The target was an addiction module antidote protein of the HigA family, from Acidobacteriota. The site considered here comprised two helical stretches and their neighbouring loops, with hydrophobic side chains bordered by polar and charged ones.

Target sequence: MVMQEGNIQRRVRPTHPGAVLRHMLEELTTDERDQFATLTPKELAKRLGVPARAINELIHERRAMTADMAIRLSRVFKTTPDIWMNLQKAVDLWDAAQANKNQYAKLRPIAA

The binder was a 112-residue nanobody, starting from: EVQLVESGGGLVQAGGSLRLSCVASGITSLGFYMAWYRQPPGNERDWVATIIGGDKLYADSVKGRFTVSRDNAKNTLYLQMNSLEPEDTATYYCWDIKHGIWGQGTLVTVSS

Predicted starting complex, target first:
């Protein structure tokens, strides 16, 4: 059996959890109904009890979503940690598949 | 005023199906992040499913049975529920992080 390019079903890079967080912050900031709600990365970091650089790196997709951050974000945004971790898993699998597809194609199942 | 109105709940036999709708009014667009939650009688609200852009995520308990979808032209979020079990009995709520609100919920009762 030969591993085929595209064993993962996606043809476009999955959305990074940092991009989701960036969009959520942008939506809160631009909601004209809520003239008070500017939730900056700095203010979010303060609410989460983390350094501002952690949030800035995450929203710019330079930092991976960790379980600790997923739990913190879930408390603030009333989500579950699983959605953050599943987004990171999808990105990691896709990125690896793209970077190493030729190497993975050489691997054979034990029973074959 | 921004409102989310869930509908489509009811009484159904185990193994049956229901389609829930969440119509948003008083807004120009649904948020990037939309989710379904449910609250079983006497329990806390549990996450069910999330749609984020083009990505869909599900709680393990509903994976393979429930499908989330959205129609941005109608500002409507959907939850197709198949193979319903008594454990799915709950009030179902949609969540739009952009507006920070829940609807009144729609009750789903699954009888054995």
């Amino acid at each position: 059996m030969v591993m085929q390019e595209g064993n993962i079903q996606r043809r476009v890079r999955p959305t990074h959890p940092g991009a989701v967080l960036r969009h959520m912050l942008e939506e809160l900031t631009t909601d004209e109904r809520d003239q008070f709600a500017t939730l900056t990365p700095k203010e979010l970091a303060k609410r989460l009890g983390v350094p501002a650089r952690a949030i800035n790196e995450l929203i710019h997709e330079r930092r991976a979503m960790t379980a600790d951050m997923a739990i913190r974000l879930s408390r603030v945004f009333k989500t579950t940690p699983d959605i953050w971790m599943n987004l990171q898993k999808a990105v990691d699998l896709w990125d690896a598949a793209q970077a190493n597809k030729n190497q993975y194609a050489k691997l054979r199942p034990i029973a074959a | 005023e921004v409102q989310l109105v869930e509908s489509g709940g009811g009484l159904v036999q185990a193994g049956g199906s229901l389609r829930l709708s969440c119509v948003a009014s008083g807004i120009t667009s649904l948020g990037f992040y939309m989710a379904w939650y449910r609250q079983p009688p006497g329990n806390e609200r549990d996450w069910v499913a999330t749609i984020i852009g083009g990505d869909k995520l599900y709680a393990d308990s509903v994976k393979g049975r429930f499908t989330v979808s959205r129609d941005n032209a109608k500002n409507t979020l959907y939850l197709q529920m198949n193979s319903l079990e008594p454990e799915d009995t709950a009030t179902y709520y949609c969540w739009d992080i952009k507006h920070g609100i829940w609807g009144q919920g729609t009750l789903v009762t699954v009888s054995s």

All structures and binding outcomes here were computed, and none came from an assay. Numbering is sequential along each chain and follows no antibody scheme. Each mutant was compared with the parent sequence, the best design up to that point. The starting nanobody could not be placed reliably on the target.

W95G removed the indole from the binder's Trp95, at the base of CDR3, whose contacts were still undefined. The mutation was predicted to disfavor binding and was dropped. The mutant had no dependable pose either, so contacts offered no explanation.

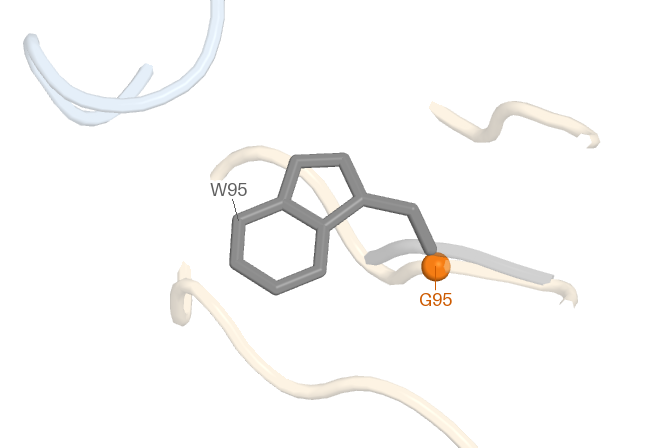
W95G, with the old binder laid onto the new pose, the old side chain gray and the new orange; target residues, blue in close-ups, are too distant to be drawn. Only one of the repeated predictions is pictured each time, with dashes for its possible hydrogen bonds; the discussion ignores those that don't recur across predictions.

D55N+L57K neutralized an acid and replaced a leucine with lysine in CDR2, neither having known partners. The binding outlook was likely negative, and the parent sequence stayed. With the pose still uncertain, neither mutation could be singled out.

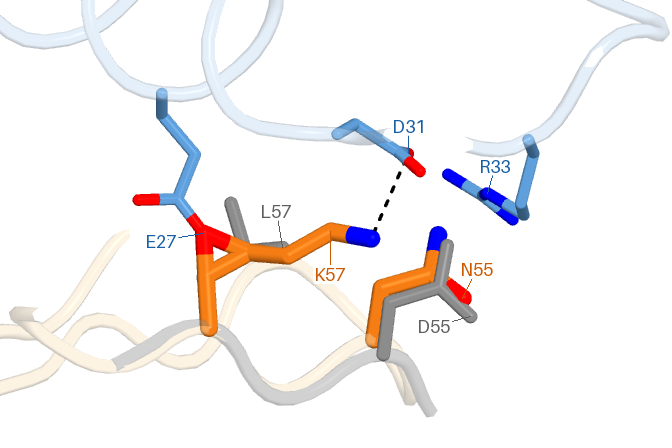
D55N+L57K near target Glu27, Asp31 and Arg33, with the old binder laid onto the new pose.

G31Y put an aromatic ring on a CDR1 glycine with no established contacts. According to the prediction, this mutant bound about as well as the parent sequence. Its placement remained unresolved, and it was not kept.

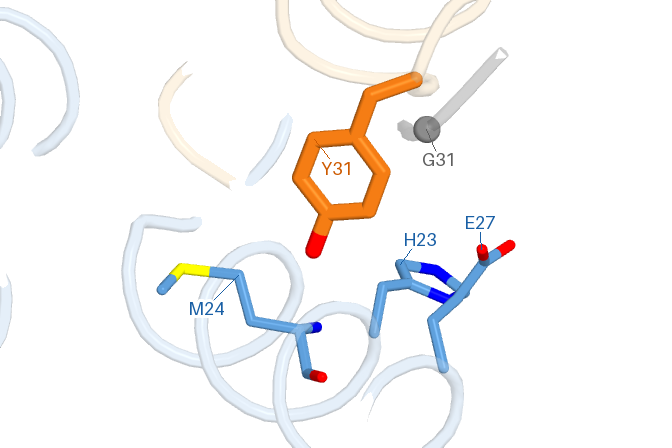
G31Y with target His23, Met24 and Glu27.

D55S+K98P removed a charge each from CDR2 and CDR3, again at positions without defined partners. The pair was predicted to disfavor binding and was discarded. Proline may have constrained CDR3, but there was no reliable complex to support that reading.

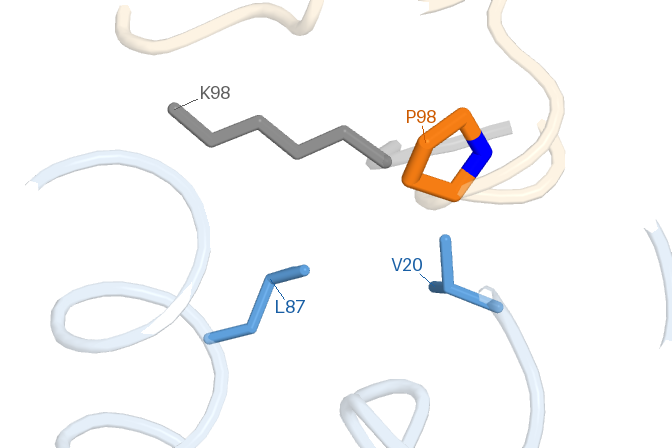
K98P near target Val20 and Leu87, with the old binder laid onto the new pose.

H99R exchanged a CDR3 histidine of unknown contacts for a longer, positively charged arginine. The binding outlook was likely neutral. No clear pose emerged, and the starting sequence remained the parent.

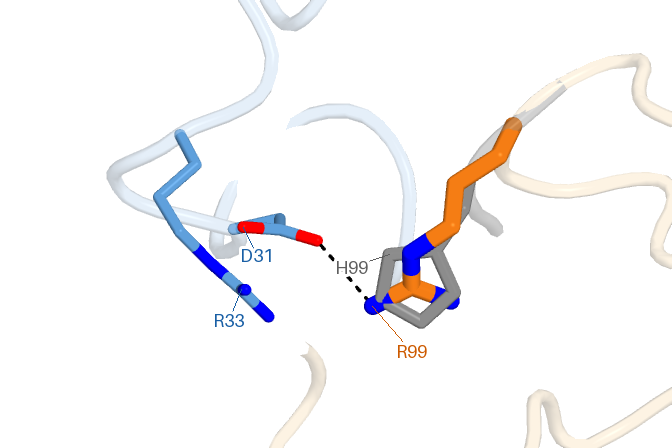
H99R with target Asp31 and Arg33.

D55E lengthened the CDR2 aspartate, still without an assigned partner, by one methylene. The mutant was predicted to bind better and became the parent sequence. The complex was now well defined: binder Glu55 formed a salt bridge with target Arg10 and lay against target Thr15, hydrogen bonding to its side chain and backbone. The extra reach probably let the carboxylate engage both residues at once.

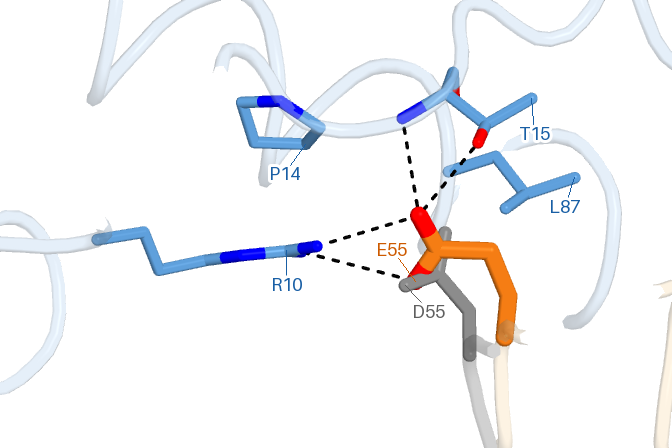
D55E with target Arg10, Pro14, Thr15 and Leu87.

K98M took the charge off a CDR3 lysine that grazed target Glu27, Leu28 and Asp31. The mutation was computed to disfavor binding, so lysine stayed. The pose became uncertain again, suggesting that a positive charge near those acids helped orient the binder even with little direct contact.

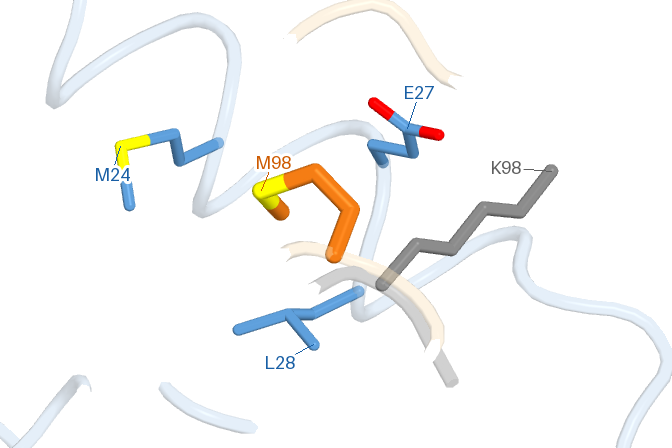
K98M with target Met24, Glu27 and Leu28.

G31K added a long cationic side chain to CDR1, where the glycine just brushed target Glu27. The binding outlook was likely negative, and the mutant was set aside. It could no longer be placed with confidence, despite the apparent match of charges.

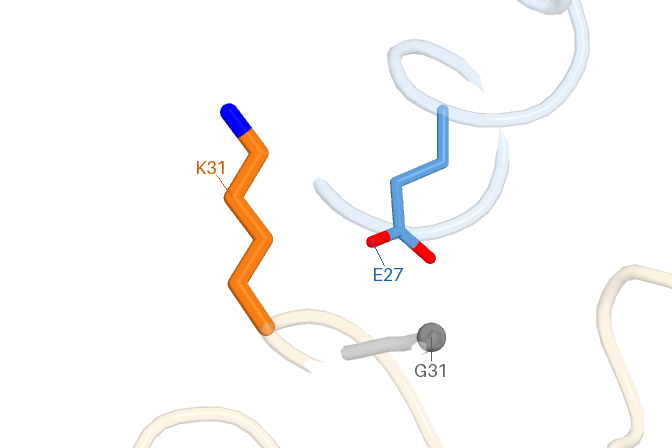
G31K near target Glu27, with the mutant laid onto the earlier design's pose.

G31H placed an imidazole at the same binder position beside target Glu27. According to the prediction, it bound worse than the parent sequence, which was retained. Histidine only skimmed Glu27, and the backbone of the binder's Phe32 lost its hydrogen bond to that residue. Glycine may have allowed a loop conformation suited to this bond.

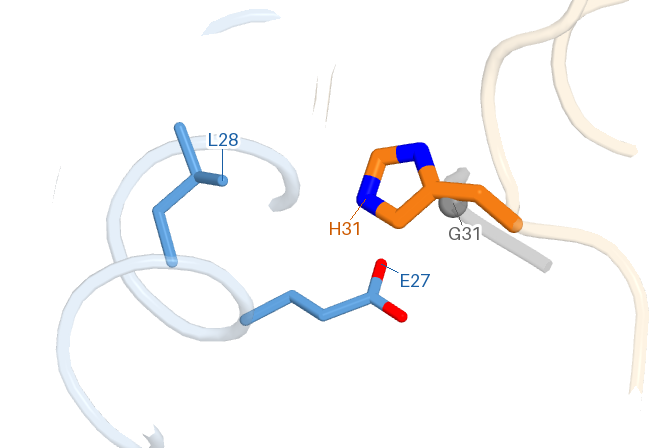
G31H with target Glu27 and Leu28.

G31R replaced that glycine, with its marginal contact to target Glu27, by arginine. The mutation was predicted to disfavor binding and was dropped. Arginine found no lasting partner. In this pose a side chain here seemed to add nothing useful; tyrosine had been neutral, but before any pose was established.

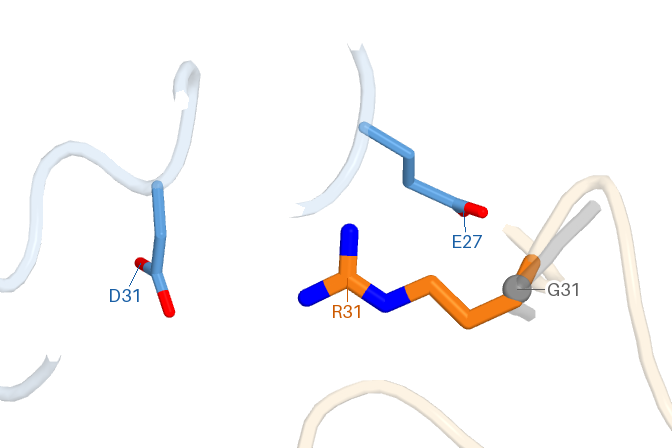
G31R with target Glu27 and Asp31.

I52P+K98Y changed a CDR2 isoleucine resting on target Val20 and the CDR3 lysine at the fringe of target Glu27, Leu28 and Asp31. The predicted outlook was strongly negative, and both were rejected. The defined pose disappeared. Lost hydrophobic contact, a distorted CDR2 backbone and the missing charge could all have contributed.

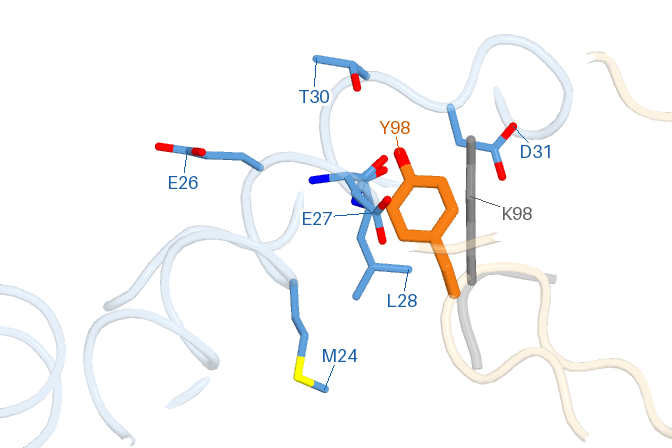
K98Y near target Met24, Glu27, Leu28 and Asp31, with the mutant laid onto the earlier design's pose.

E55D+L57I shortened the CDR2 acid that held target Arg10 and Thr15, and moved the branch point of a leucine lying against target Ile83 and Leu87. The mutant was modelled to bind worse and was not kept. The pose shifted, leaving binder Asp55 only a hydrogen bond to Thr15 and binder Ile57 only Leu87, while framework Trp47 left target Thr80. Binder Lys98 gained a salt bridge to target Asp31, and binder Lys63 moved away from the like-charged target Lys89, but these apparently did not compensate.

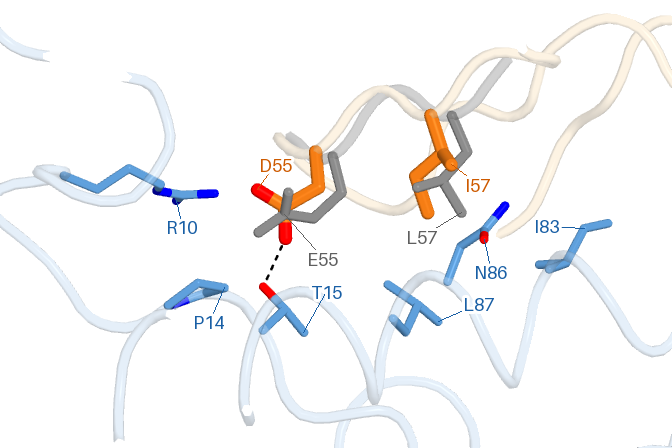
E55D+L57I with target Arg10, Thr15, Ile83 and Leu87.

I97Q made a polar residue of the CDR3 isoleucine that leaned on target Phe77. The mutation was predicted to favor binding and was carried forward. Glutamine contacted target Met24 as well as Phe77, binder Leu57 picked up target Asn86, and binder Lys63 no longer sat close to target Lys89. The longer side chain probably spanned this surface better, though the distant adjustments may also have mattered.

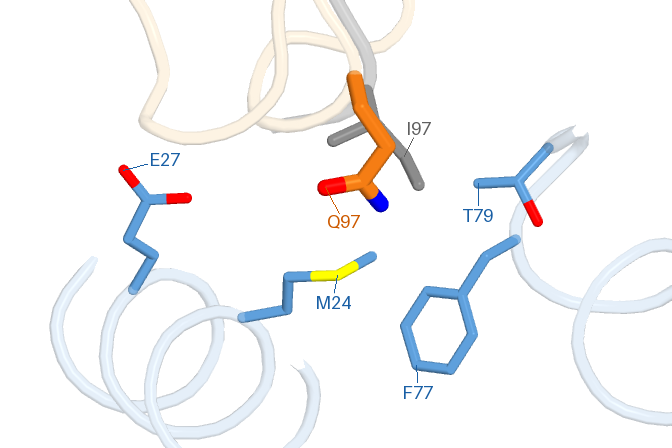
I97Q with target Met24, Glu27, Phe77 and Thr79.

L57T shortened the CDR2 leucine that now covered target Ile83, Asn86 and Leu87. The binding outlook was likely negative, so leucine remained. Threonine made only glancing contact with those residues, presumably being too short to fill the space against the helix.

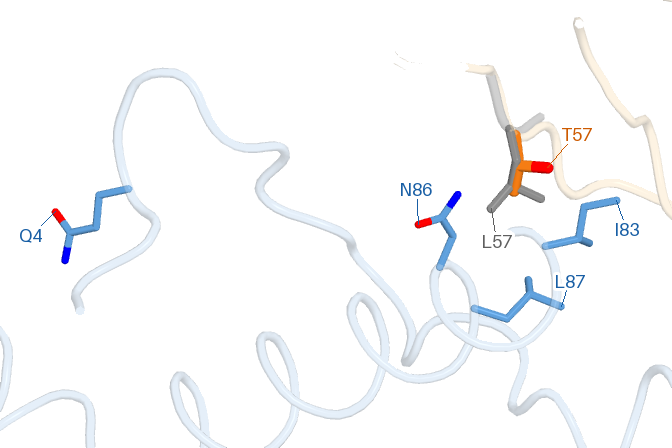
L57T with target Gln4, Ile83, Asn86 and Leu87.

Y33T removed the CDR1 ring seated against target Met24, Thr79 and Ile83. According to the prediction, the mutant bound far worse, and it was discarded. Threonine reached only Met24, which suggested that this position needed enough length to bridge the two helical parts of the site.

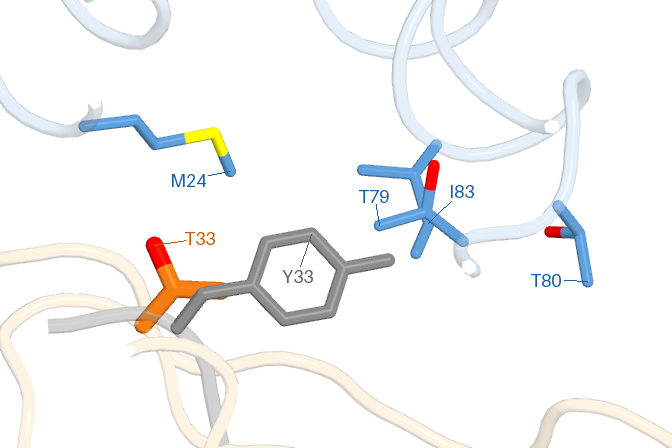
Y33T with target Met24, Thr79, Thr80 and Ile83.

G54P+H99R altered a CDR2 glycine with no persistent contact and the CDR3 histidine lying against target Arg33. Together they were predicted to favor binding, and both entered the parent sequence. Binder Pro54 lightly touched target Thr15, while binder Arg99 lay against Arg33 despite their like charges. These contacts did not readily explain the gain. Proline may have stiffened the turn beside binder Glu55, but H99R had been tried alone only in a different background, so credit could not be assigned.

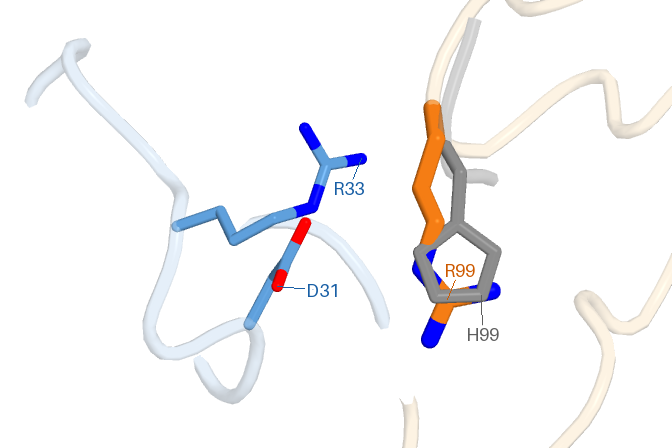
H99R with target Asp31 and Arg33.

F32R put a charge in place of the CDR1 phenylalanine nestled among target Val20, His23 and Glu27. The computed outlook was strongly negative, and phenylalanine stayed. Arginine kept the His23 contact and the backbone hydrogen bond to Glu27 but lost the packing against Val20 and Glu27, and binder Leu57 parted from target Asn86. A flexible cation was probably a poor substitute for a flat ring on this partly hydrophobic surface.

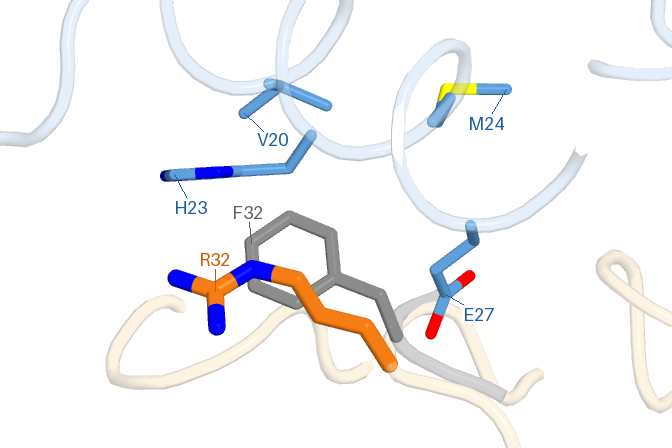
F32R with target Val20, His23, Met24 and Glu27.

L57Q introduced an amide at the CDR2 leucine, then in contact with target Asn86 and Leu87. The mutant was predicted to bind much like the parent sequence and was not adopted. Glutamine lay against target Ile83 and Asn86, hydrogen bonding to Asn86 and the Ile83 backbone, while binder Trp47 lost target Thr80. The new bonds perhaps only repaid the lost packing and the cost of desolvating the amide.

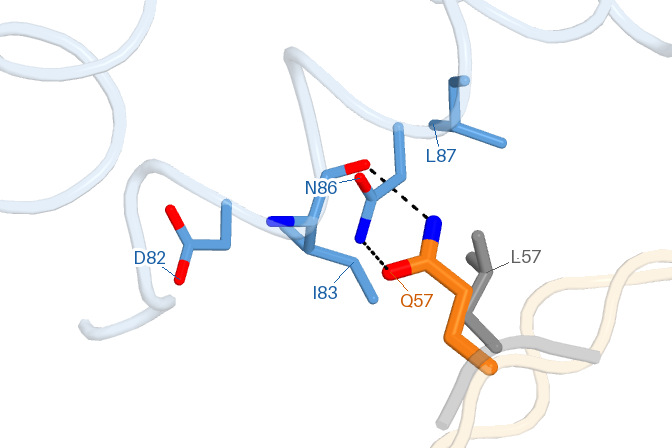
L57Q with target Asp82, Ile83, Asn86 and Leu87.

Y33M substituted a flexible thioether for the CDR1 tyrosine spanning target Met24, Thr79 and Ile83. The mutation was predicted to favor binding and was kept. Unlike threonine, methionine preserved all those contacts. Binder Tyr37, Trp47 and Trp95 also gained target Thr80, Asp82 and Thr79, respectively, although binder Leu57 lost target Asn86. A long but slimmer side chain probably let the surrounding nanobody surface settle closer.

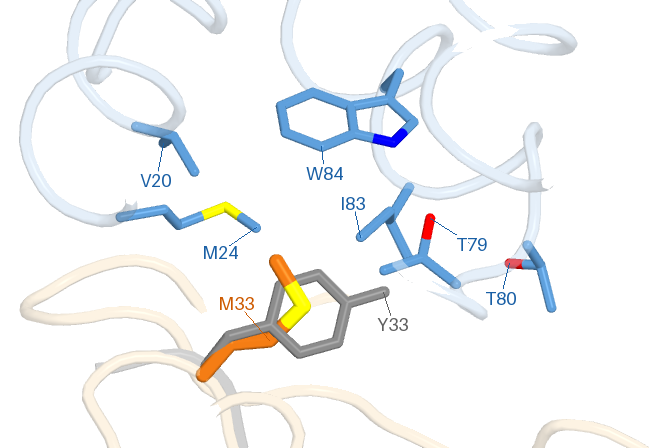
Y33M with target Val20, Met24, Thr79, Thr80, Ile83 and Trp84.

The best design therefore carried Y33M+G54P+D55E+I97Q+H99R. It had a confidently modelled interface and was predicted to bind far better than the start.

Final sequence: EVQLVESGGGLVQAGGSLRLSCVASGITSLGFMMAWYRQPPGNERDWVATIIGPEKLYADSVKGRFTVSRDNAKNTLYLQMNSLEPEDTATYYCWDQKRGIWGQGTLVTVSS

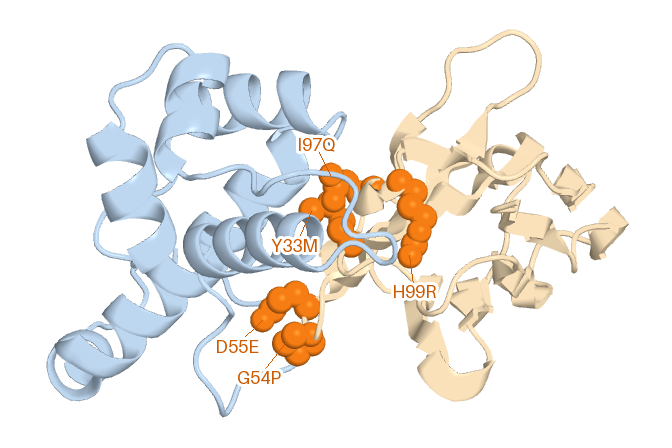
The whole final complex, with the target pale blue, the binder pale orange and side chains that differ from the start as orange spheres.

Overall, the predictions favored a binder that covered the target's Val20, Met24, Ile83 and Leu87 with well-fitted, mostly hydrophobic side chains. On the binder, that meant an aromatic Phe32, a long and slender Met33, Ile52, and a residue with the reach of leucine or glutamine at 57. Binder Tyr37, Trp47, Thr50 and Trp95 extended this surface along the target's Lys78 to Ile83 stretch.

At the edges, the predictions favored binder Glu55, long enough to engage target Arg10 and Thr15, along with binder Lys98 and the Phe32 backbone against target Glu27. Binder Gln97 and the Pro54 and Arg99 pair were also preferred, though none was among the main final contacts. The changes to avoid were short side chains at binder positions 33, 55 and 57, lysine, arginine or histidine in place of Gly31, arginine in place of Phe32, and loss of the charge at Lys98.